# Designing a minibinder against a bacterial VCBS repeat-containing protein

The target is a bacterial VCBS repeat-containing protein, possibly a single domain of it.

Target sequence: MFSLGIDRALWHIWQEKPHAGPWSSWASLGGVLTSSPSSVDNSDGRLEVFARGTDNALWHIWQDKPHAGPWSSWTSLGGGITSDPAVFDNSDGRPEVFARGTDNALWHIWQEEPHAAPWSGWASLGGQITSDP

Starting binder sequence: LKERLFKAIREFFSKQPEKYKEGEKKLLNALDELFEKNGSVTKAEVFQAFFKKVPDADLKMAIEFIRMLYKVMN

Co-folded model of the target and the binder:
Amino acid sequence: MFSLGIDRALWHIWQEKPHAGPWSSWASLGGVLTSSPSSVDNSDGRLEVFARGTDNALWHIWQDKPHAGPWSSWTSLGGGITSDPAVFDNSDGRPEVFARGTDNALWHIWQEEPHAAPWSGWASLGGQITSDP
Amino acid sequence: LKERLFKAIREFFSKQPEKYKEGEKKLLNALDELFEKNGSVTKAEVFQAFFKKVPDADLKMAIEFIRMLYKVMN
């Protein structure tokens, strides 16, 4: 479970045992986030988290090994986003992230190959998405 | 696949405000045309049609539509 802390860093908590163990204490994964985080379980078992940074670009951090840390450093995927990112995993194991751009269209970026760099460039899907709830 | 997708789209819009009903109709017509021409559709083609036919969708609606597509077409 991932959350934005009052220090604007990513914080996480996990169950010590599958399905029913006690929860851990909250621990920081760092960063200075300007959006709610969005997470995906990669098909190889690595957790990955996406959020907007102070530069309004998309940033991500991931576990270096399946089902385990250590976590990577925060790394930029570029862009200029105006919404929380939403991440989905394609059936072939390539994560794909959606966010509103500065033109109020929905934009997406995806990993070109399962579990490996590089990521695509940002591409528009269109739309006129207002900030109104 | 077509029948499953269209059922899912109709169910999605049944839970949305009535103002989107015309957009739903336009979307289903556009996808029917794509199926007729190409024999299949991709998620990207469905996303693009959604935004062309439902241009006033808010962020929550768009993300939930995408979530539905991942559930149905993955």
């Amino acid at each position: 479970m991932f959350s934005l802390g009052i220090d604007r860093a990513l914080w996480h908590i996990w169950q010590e045992k599958p399905h029913a163990g006690p929860w851990s204490s909250w621990a920081s994964l760092g960063g200075v986030l300007t959006s709610s985080p969005s997470s995906v379980d990669n098909s190889d078992g690595r957790l990955e988290v996406f959020a907007r940074g102070t530069d309004n670009a998309l940033w991500h951090i991931w576990q270096d090994k399946p089902h385990a840390g250590p976590w990577s450093s925060w790394t930029s995927l570029g862009g200029g986003i105006t919404s929380d990112p939403a991440v989905f995993d394609n059936s072939d194991g390539r994560p794909e992230v959606f966010a509103r751009g500065t033109d109020n269209a929905l934009w997406h970026i995806w990993q070109e190959e399962p579990h490996a760099a590089p990521w695509s460039g940002w591409a528009s899907l269109g739309g006129q998405i207002t900030s109104d709830p | 696949l077509k029948e499953r997708l269209f059922k899912a789209i109709r169910e999605f819009f049944s839970k949305q405000p009535e103002k989107y009903k015309e957009g739903e109709k336009k979307l289903l017509n556009a996808l029917d045309e794509l199926f007729e021409k190409n024999g299949s559709v991709t998620k990207a083609e469905v996303f693009q049609a959604f935004f062309k036919k439902v241009p006033d969708a808010d962020l929550k609606m768009a993300i939930e539509f995408i979530r539905m597509l991942y559930k149905v077409m993955n």

Every structure and binding effect described here is predicted by computation, and none is measured in a laboratory.

## Helix 3 and the target's L125

In which direction does the binder replacement F47->M shift affinity for the target? Upward; predicted affinity rises, and this becomes the best design so far. Methionine in helix 3 touches the target's F98 and L125, just as phenylalanine does, and the binder's K43 gains a hydrogen bond to the target's N90. A flexible chain may fit this hydrophobic surface more easily than a rigid ring.

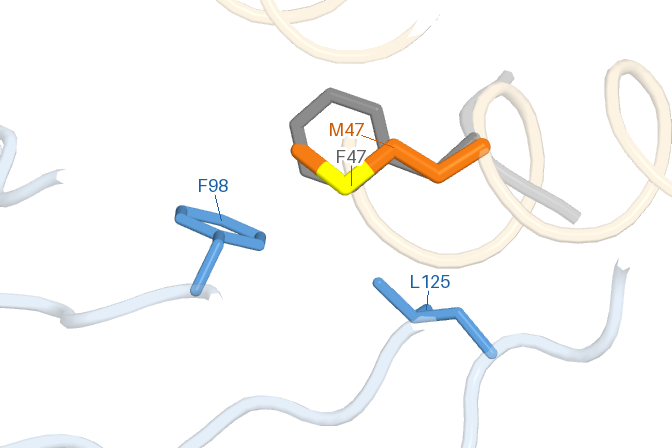
F47->M beside the target's F98 and L125, with the old side chain gray, the new one orange and the target's residues blue. Dashes in these pictures mark polar contacts in a single prediction; the description keeps to bonds found in a majority of the models.

In what direction, if any, do F51->R and K60->T move binding? Downward in the prediction, so both are dropped. Arginine in helix 3 keeps the target's L106, L125 and I129 and hydrogen-bonds to its G126 backbone, but loses G127. A charge among these nonpolar residues is plausibly costly. Position 60, in helix 4, has no lasting target contact with either side chain.

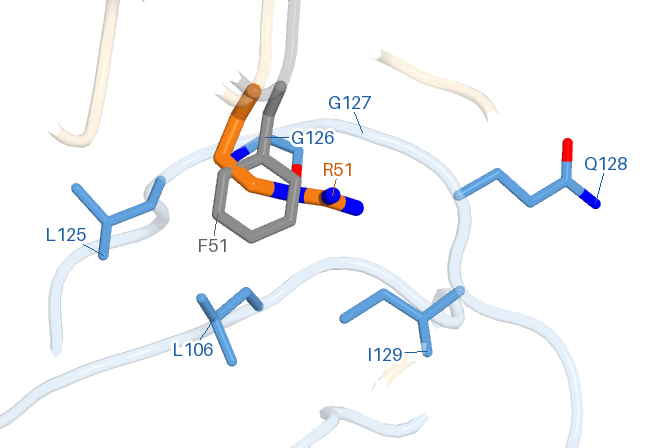
F51->R beside the target's L106, L125, G126, G127 and I129.

## Helix 4 across the target's strands

Does binding get worse or better with L59->Y and Y70->F? Better, most likely, and both are kept. At the start of helix 4, leucine touches the target's I129 and P133, whereas tyrosine lies against S83, L106 and I129 and hydrogen-bonds to S83 and the D84 backbone. Near the helix's other end, F70 gives up a hydrogen bond to the target's E96 but still covers F88, D89, N90 and F98. The new polar bonds may explain the gain, though neither replacement is tried alone.

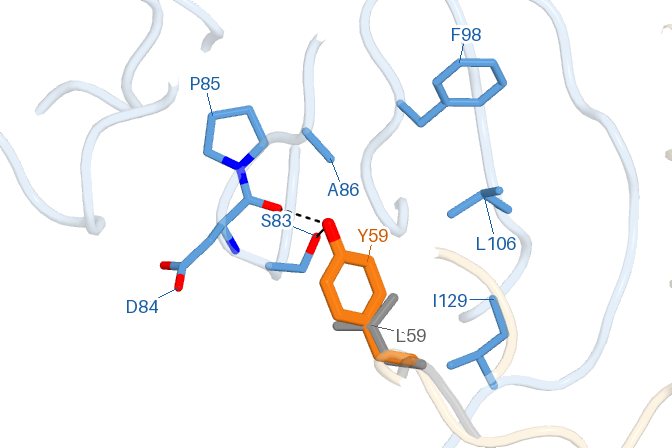
L59->Y beside the target's S83, D84, L106 and I129.

Would a variant with Y59->W and F70->M bind better or worse than the best design so far? Worse, by prediction, and it is set aside. Tryptophan reaches the target's A99, R100 and P133 but forfeits the hydrogen bonds to S83 and D84. Methionine retains only the target's F88 and F98, and the binder's N74 loses a bond to the target's S91 backbone. Either change could be responsible.

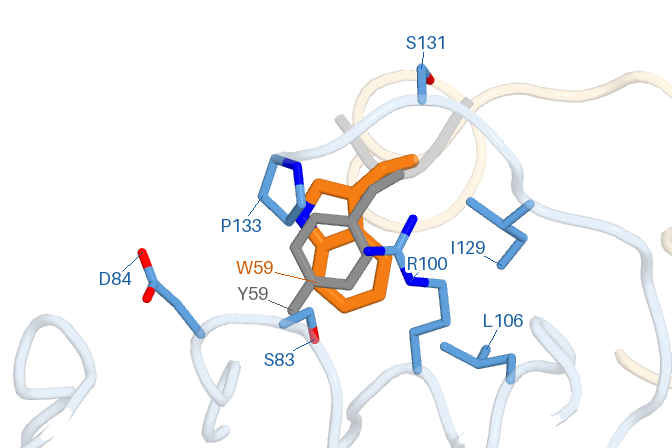
Y59->W beside the target's S83, D84, R100, L106 and I129.

Is I66->F harmful or helpful to the complex? Very harmful in the model, so isoleucine stays. In the middle of helix 4, it rests on the target's F88 and F98. Phenylalanine leaves F88 and turns toward L106 and L125, which suggests that the ring cannot occupy the same space.

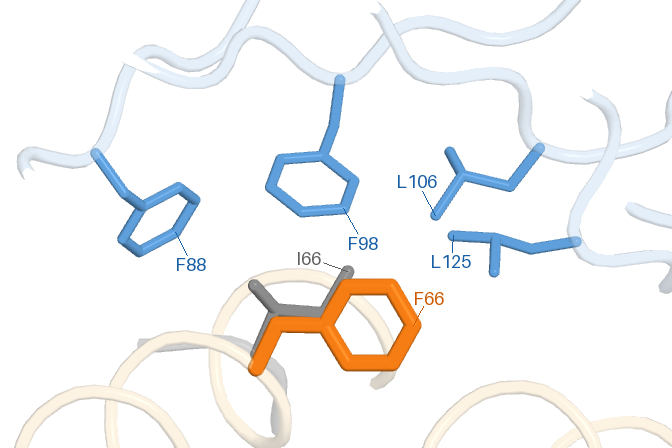
I66->F among the target's F88, F98, L106 and L125.

## Helix 3, the following loop and the target's edge

Which way do A44->I and F51->L shift affinity? Sharply upward, the model predicts, and both carry forward. In helix 3, alanine has no stable target contact, while isoleucine reaches the target's H108 and L125. Leucine keeps the ring's contacts with the target's L106, L125, G126 and G127 and adds I129. The binder's Q48 also settles against L125, though its M47 leaves that residue and its P55 and N74 lose hydrogen bonds. Better hydrophobic fit probably outweighs these losses, but the credit cannot be divided.

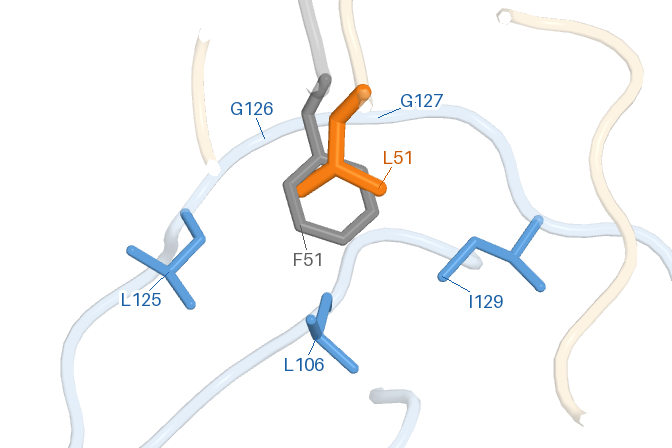
F51->L beside the target's L106, L125, G126, G127 and I129.

Do D58->S and K60->R move binding at all? Predicted binding stays put, and neither is adopted in this round. Position 58, in the loop before helix 4, only grazes the target either way. The backbone of R60 bonds to the target's D132, and the binder's A57 and Y59 form backbone hydrogen bonds with the target's T130, while Y59 loses the target's R100. The contacts do not explain why the added bonds bring no gain.

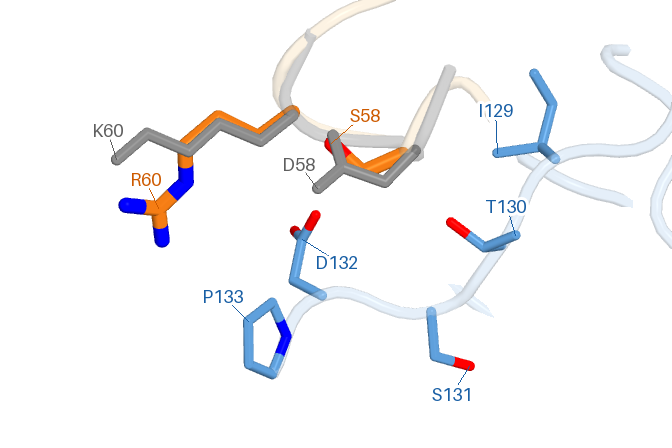
D58->S and K60->R beside the target's stretch from I129 to P133.

With L51->Y and D58->K, is binding worse or better? Much worse, most likely, and both are discarded. Tyrosine loses the target's L125 and brings a bulky ring and a hydroxyl to a patch that seems to suit leucine. Lysine in the loop touches the target's D132, but with no salt bridge.

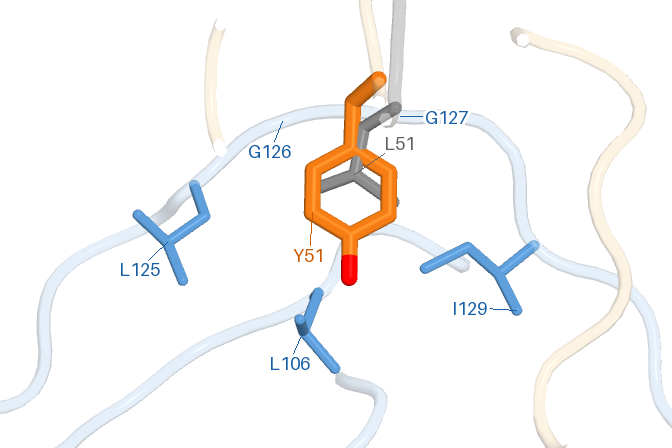
L51->Y beside the target's L106, L125, G126, G127 and I129.

## The target's F88, F98 and L106

How would a variant with M47->F and F70->R compare with the best design so far? It is predicted to bind far worse and is not kept. The restored F47 moves from the target's F98 to L106 and L125, and the binder's L51 loses L106. Arginine forms a salt bridge with the target's E96 and hydrogen bonds to N90 and the D89 backbone, but it too abandons F98. Polar bonds apparently do not make up for the disrupted hydrophobic contacts.

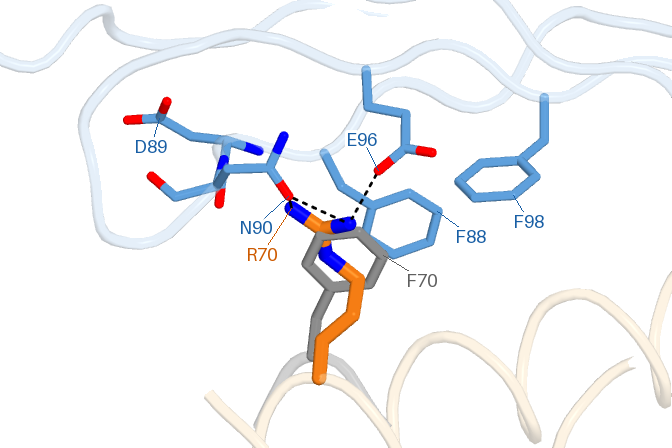
F70->R beside the target's F88, D89, N90, E96 and F98.

Are I63->F and I66->N, both in helix 4, harmful or helpful? The pair is computed to be very harmful and is dropped. Phenylalanine touches only the target's A86, as isoleucine does, so its bulk adds no partner. Asparagine loses the target's F88 and puts a polar amide against F98. The binder's Y59 also loses its bond to the target's S83, hinting at a disturbance along the helix.

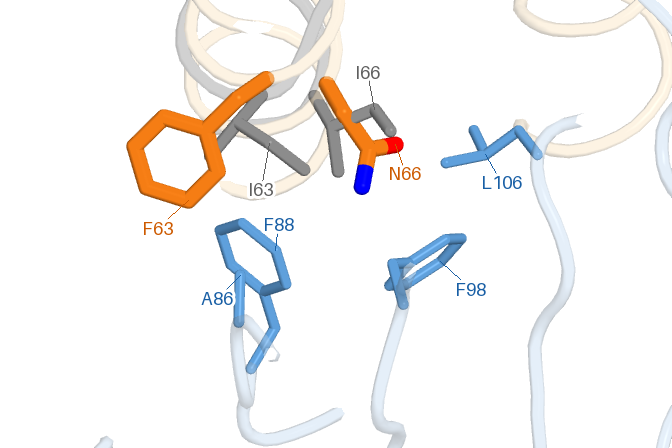
I63->F and I66->N beside the target's A86, F88, F98 and L106.

Where do R67->L and F70->V send affinity? Steeply downward in the prediction, so the best design so far stands. Leucine in helix 4 preserves arginine's contact with the target's F88. Valine also touches F88 but gives up D89, N90, E96 and F98. The shortened reach at position 70 is the likelier cause.

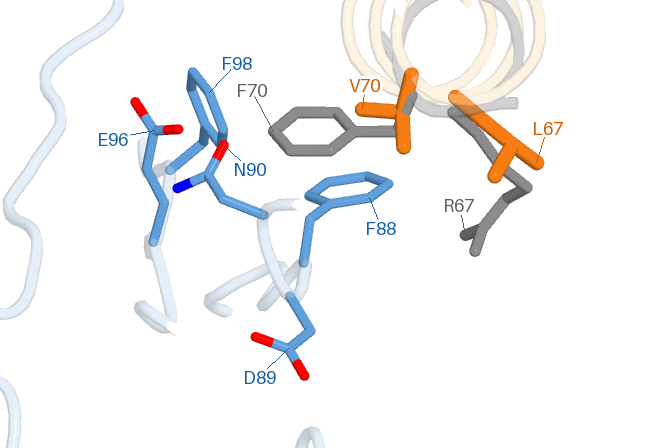
F70->V and R67->L beside the target's F88, D89, N90, E96 and F98.

In what direction, if any, do K43->Y and I66->M move binding? Downward, as modelled, and neither is retained. Lysine in helix 3 only brushes the target's N90, whereas tyrosine hydrogen-bonds to E96. Methionine keeps the target's F88 and F98, but the binder's M47 shifts from F98 to L106, and its N74 changes hydrogen-bond partners. These mixed changes give no clear reason for the loss.

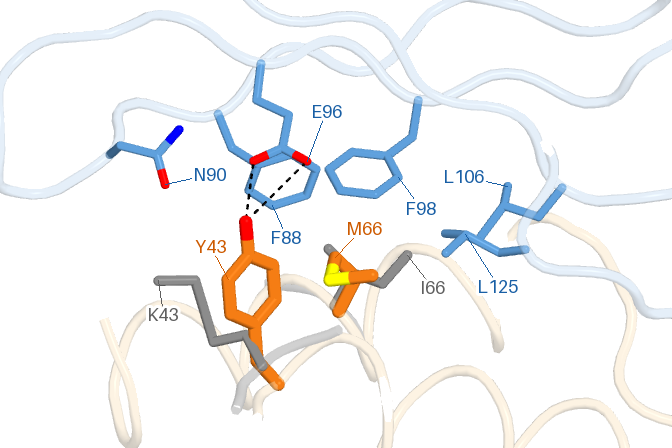
I66->M and K43->Y beside the target's F88, N90, E96 and F98.

Does L51->H make binding worse or better? Far worse, most likely, so leucine remains. Histidine keeps the target's L106, G126, G127 and I129, but both it and the binder's Q48 lose the target's L125. As a lone replacement, it is good evidence that a polar ring suits this patch poorly.

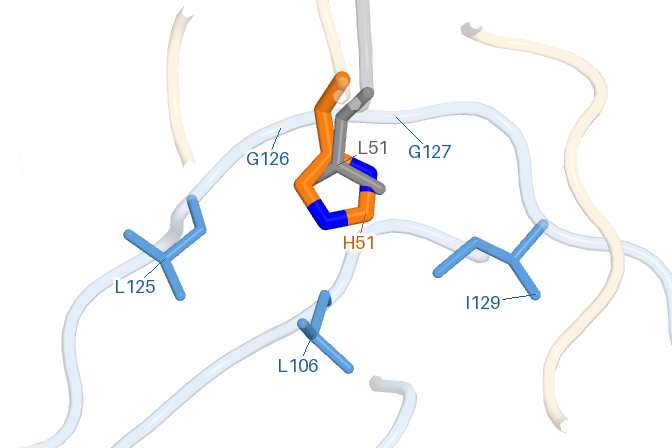
L51->H beside the target's L106, L125, G126, G127 and I129.

## Around the target's I129 and T130

Would a variant with D58->S and A62->V bind better or worse? Better, by prediction, and it becomes the best design so far. Alanine in helix 4 scarcely reaches the target's I129, while valine meets both I129 and L106. The backbones of the binder's A57, S58 and Y59 now hydrogen-bond with the target's T130. Since D58->S brings no gain alongside K60->R, valine filling a hydrophobic gap is a plausible cause, though it is not isolated.

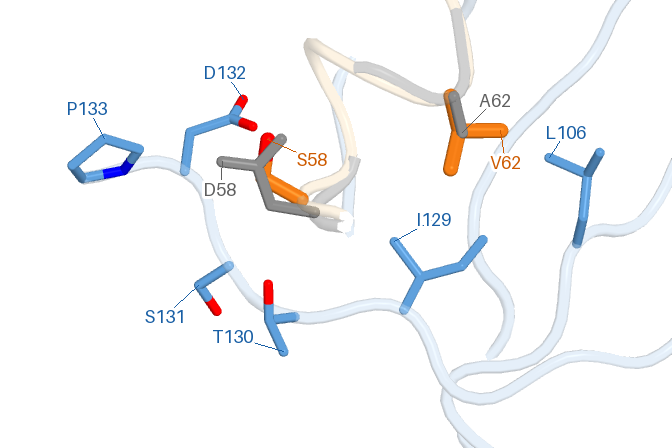
D58->S and A62->V beside the target's L106, I129 and T130.

Is combining L51->Q with I66->N harmful or helpful? Very harmful in the prediction, and both are rejected. The model cannot place this binder reliably, so no new contacts can be described. Polar amides replace the side chains that cover the target's L106 and L125 and its F88 and F98, probably weakening both hydrophobic patches at once.

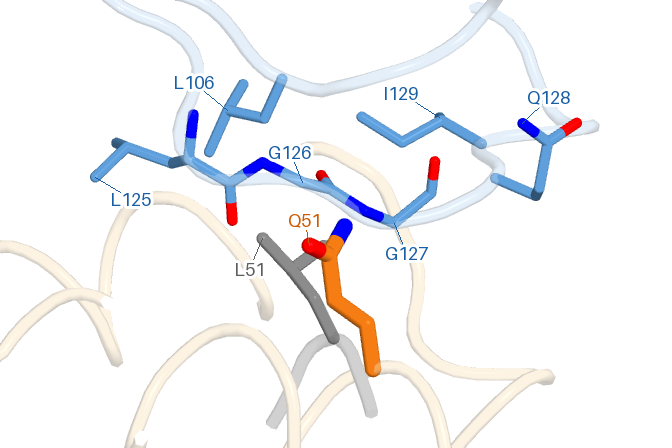
L51->Q near the target's L106, L125 and I129, in an uncertain placement.

Which way do Y59->Q and N74->Q shift affinity? Downward; it likely drops, and both are left behind. Q59 keeps the backbone bonds to the target's T130 and D132 but loses tyrosine's hydrogen bonds to S83 and the D84 and F98 backbones, along with its contacts with A99 and R100. At the binder's C-terminus, asparagine bonds to the target's D89 backbone and touches N90 and S91, while the longer glutamine merely skims S91. Both losses may contribute.

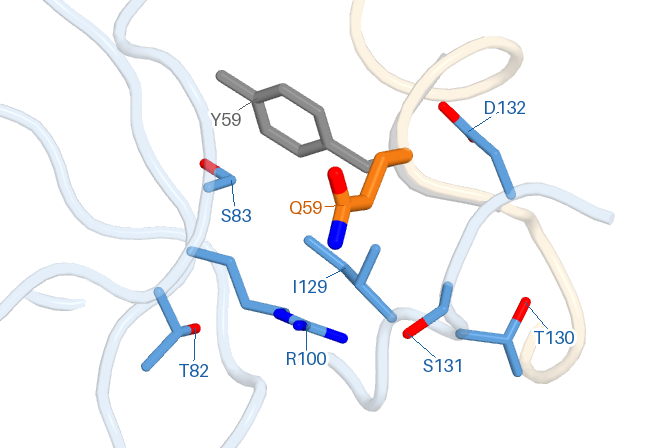
Y59->Q beside the target's S83, R100, I129, T130 and D132.

## Helix 4 beside the target's F88

Do I66->H and R67->E move binding up or down? Far down, the model predicts, so neither is kept. Histidine still touches the target's F88 and F98, and glutamate still touches F88. However, the binder's M47 and F70 both lose the target's F98. Polar groups beside these rings may unsettle the cluster, despite a new salt bridge from the binder's K43 to the target's E96.

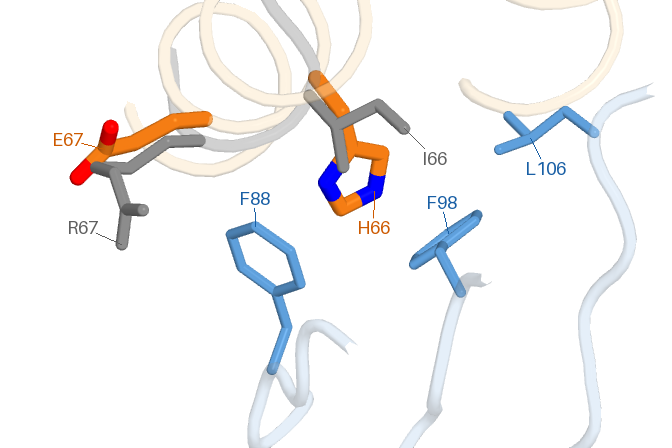
I66->H and R67->E beside the target's F88, F98 and L106.

Does binding get worse or better with K60->Q and F70->I? Much worse, most likely, and both are dropped. Position 60 bonds to the target's D132 through its backbone, which glutamine does equally well. Isoleucine keeps only the target's F88, and the binder's N74 loses its hold on the target's D89 and N90. As with valine, a branched side chain seems unable to span what the ring covers.

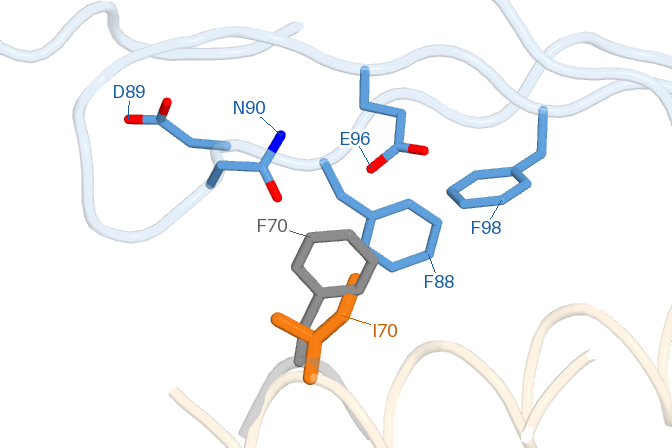
F70->I beside the target's F88, D89, N90, E96 and F98.

Would a variant with K43->S and R67->M bind better or worse than the best design so far? Worse, as computed, and it is set aside. Serine loses lysine's faint contact with the target's N90, while methionine keeps F88. The binder's Y59 loses the target's R100, and its N74 loses the target's D89 and N90. The direct contacts change too little to explain the result.

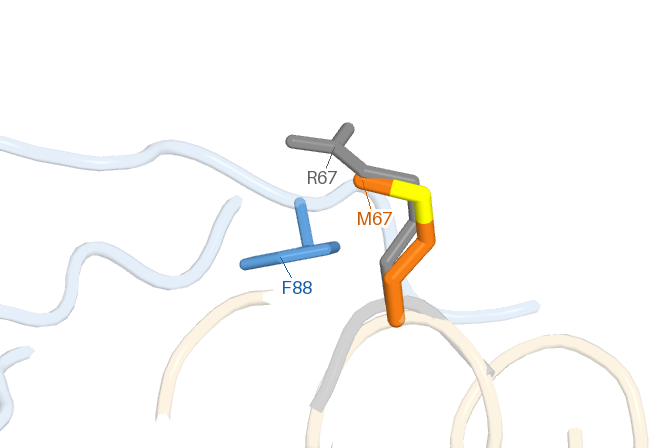
R67->M beside the target's F88.

## What this target wants from a binder

The best design overall carries A44->I, F47->M, F51->L, D58->S, L59->Y, A62->V and Y70->F. It is predicted to bind far better than the starting design, with a confidently modelled interface.

Final binder sequence: LKERLFKAIREFFSKQPEKYKEGEKKLLNALDELFEKNGSVTKIEVMQAFLKKVPDASYKMVIEFIRMLFKVMN

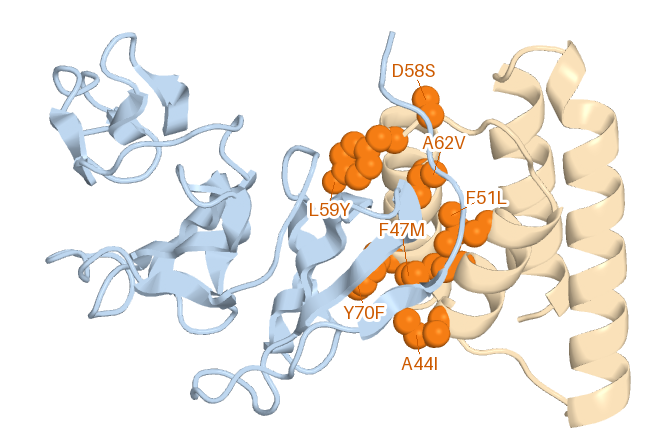
The whole final complex, with the target pale blue, the binder pale orange and the side chains that differ from the start as orange spheres.

The predictions favor aliphatic side chains over the target's hydrophobic surface. The binder's I44, L51 and V62 cover the patch formed by the target's L106, L125 and I129. Its M47 and I66 meet the target's F98, with I66 also touching F88, and its I63 sits on the target's A86.

They favor a ring at each end of helix 4. Tyrosine at 59 combines a flat surface with hydrogen bonds around the target's S83 and D84, and phenylalanine at 70 spans the target's F88, D89, N90 and F98. At the edges, the favored design has serine at 58 in a loop whose backbone bonds to the target's T130, arginine at 67 against F88, and asparagine at 74 bonded to the D89 backbone.

The predictions argue against rings at 47 and 66, polar or bulky side chains at 51, polar ones at 66, and giving up the ring at 70. Many of these preferences come from paired replacements, so the firmest are those tested alone: methionine over phenylalanine at 47, leucine over histidine at 51, and isoleucine over phenylalanine at 66. No variant that gains a salt bridge while losing contact with the target's F98 is predicted to bind better.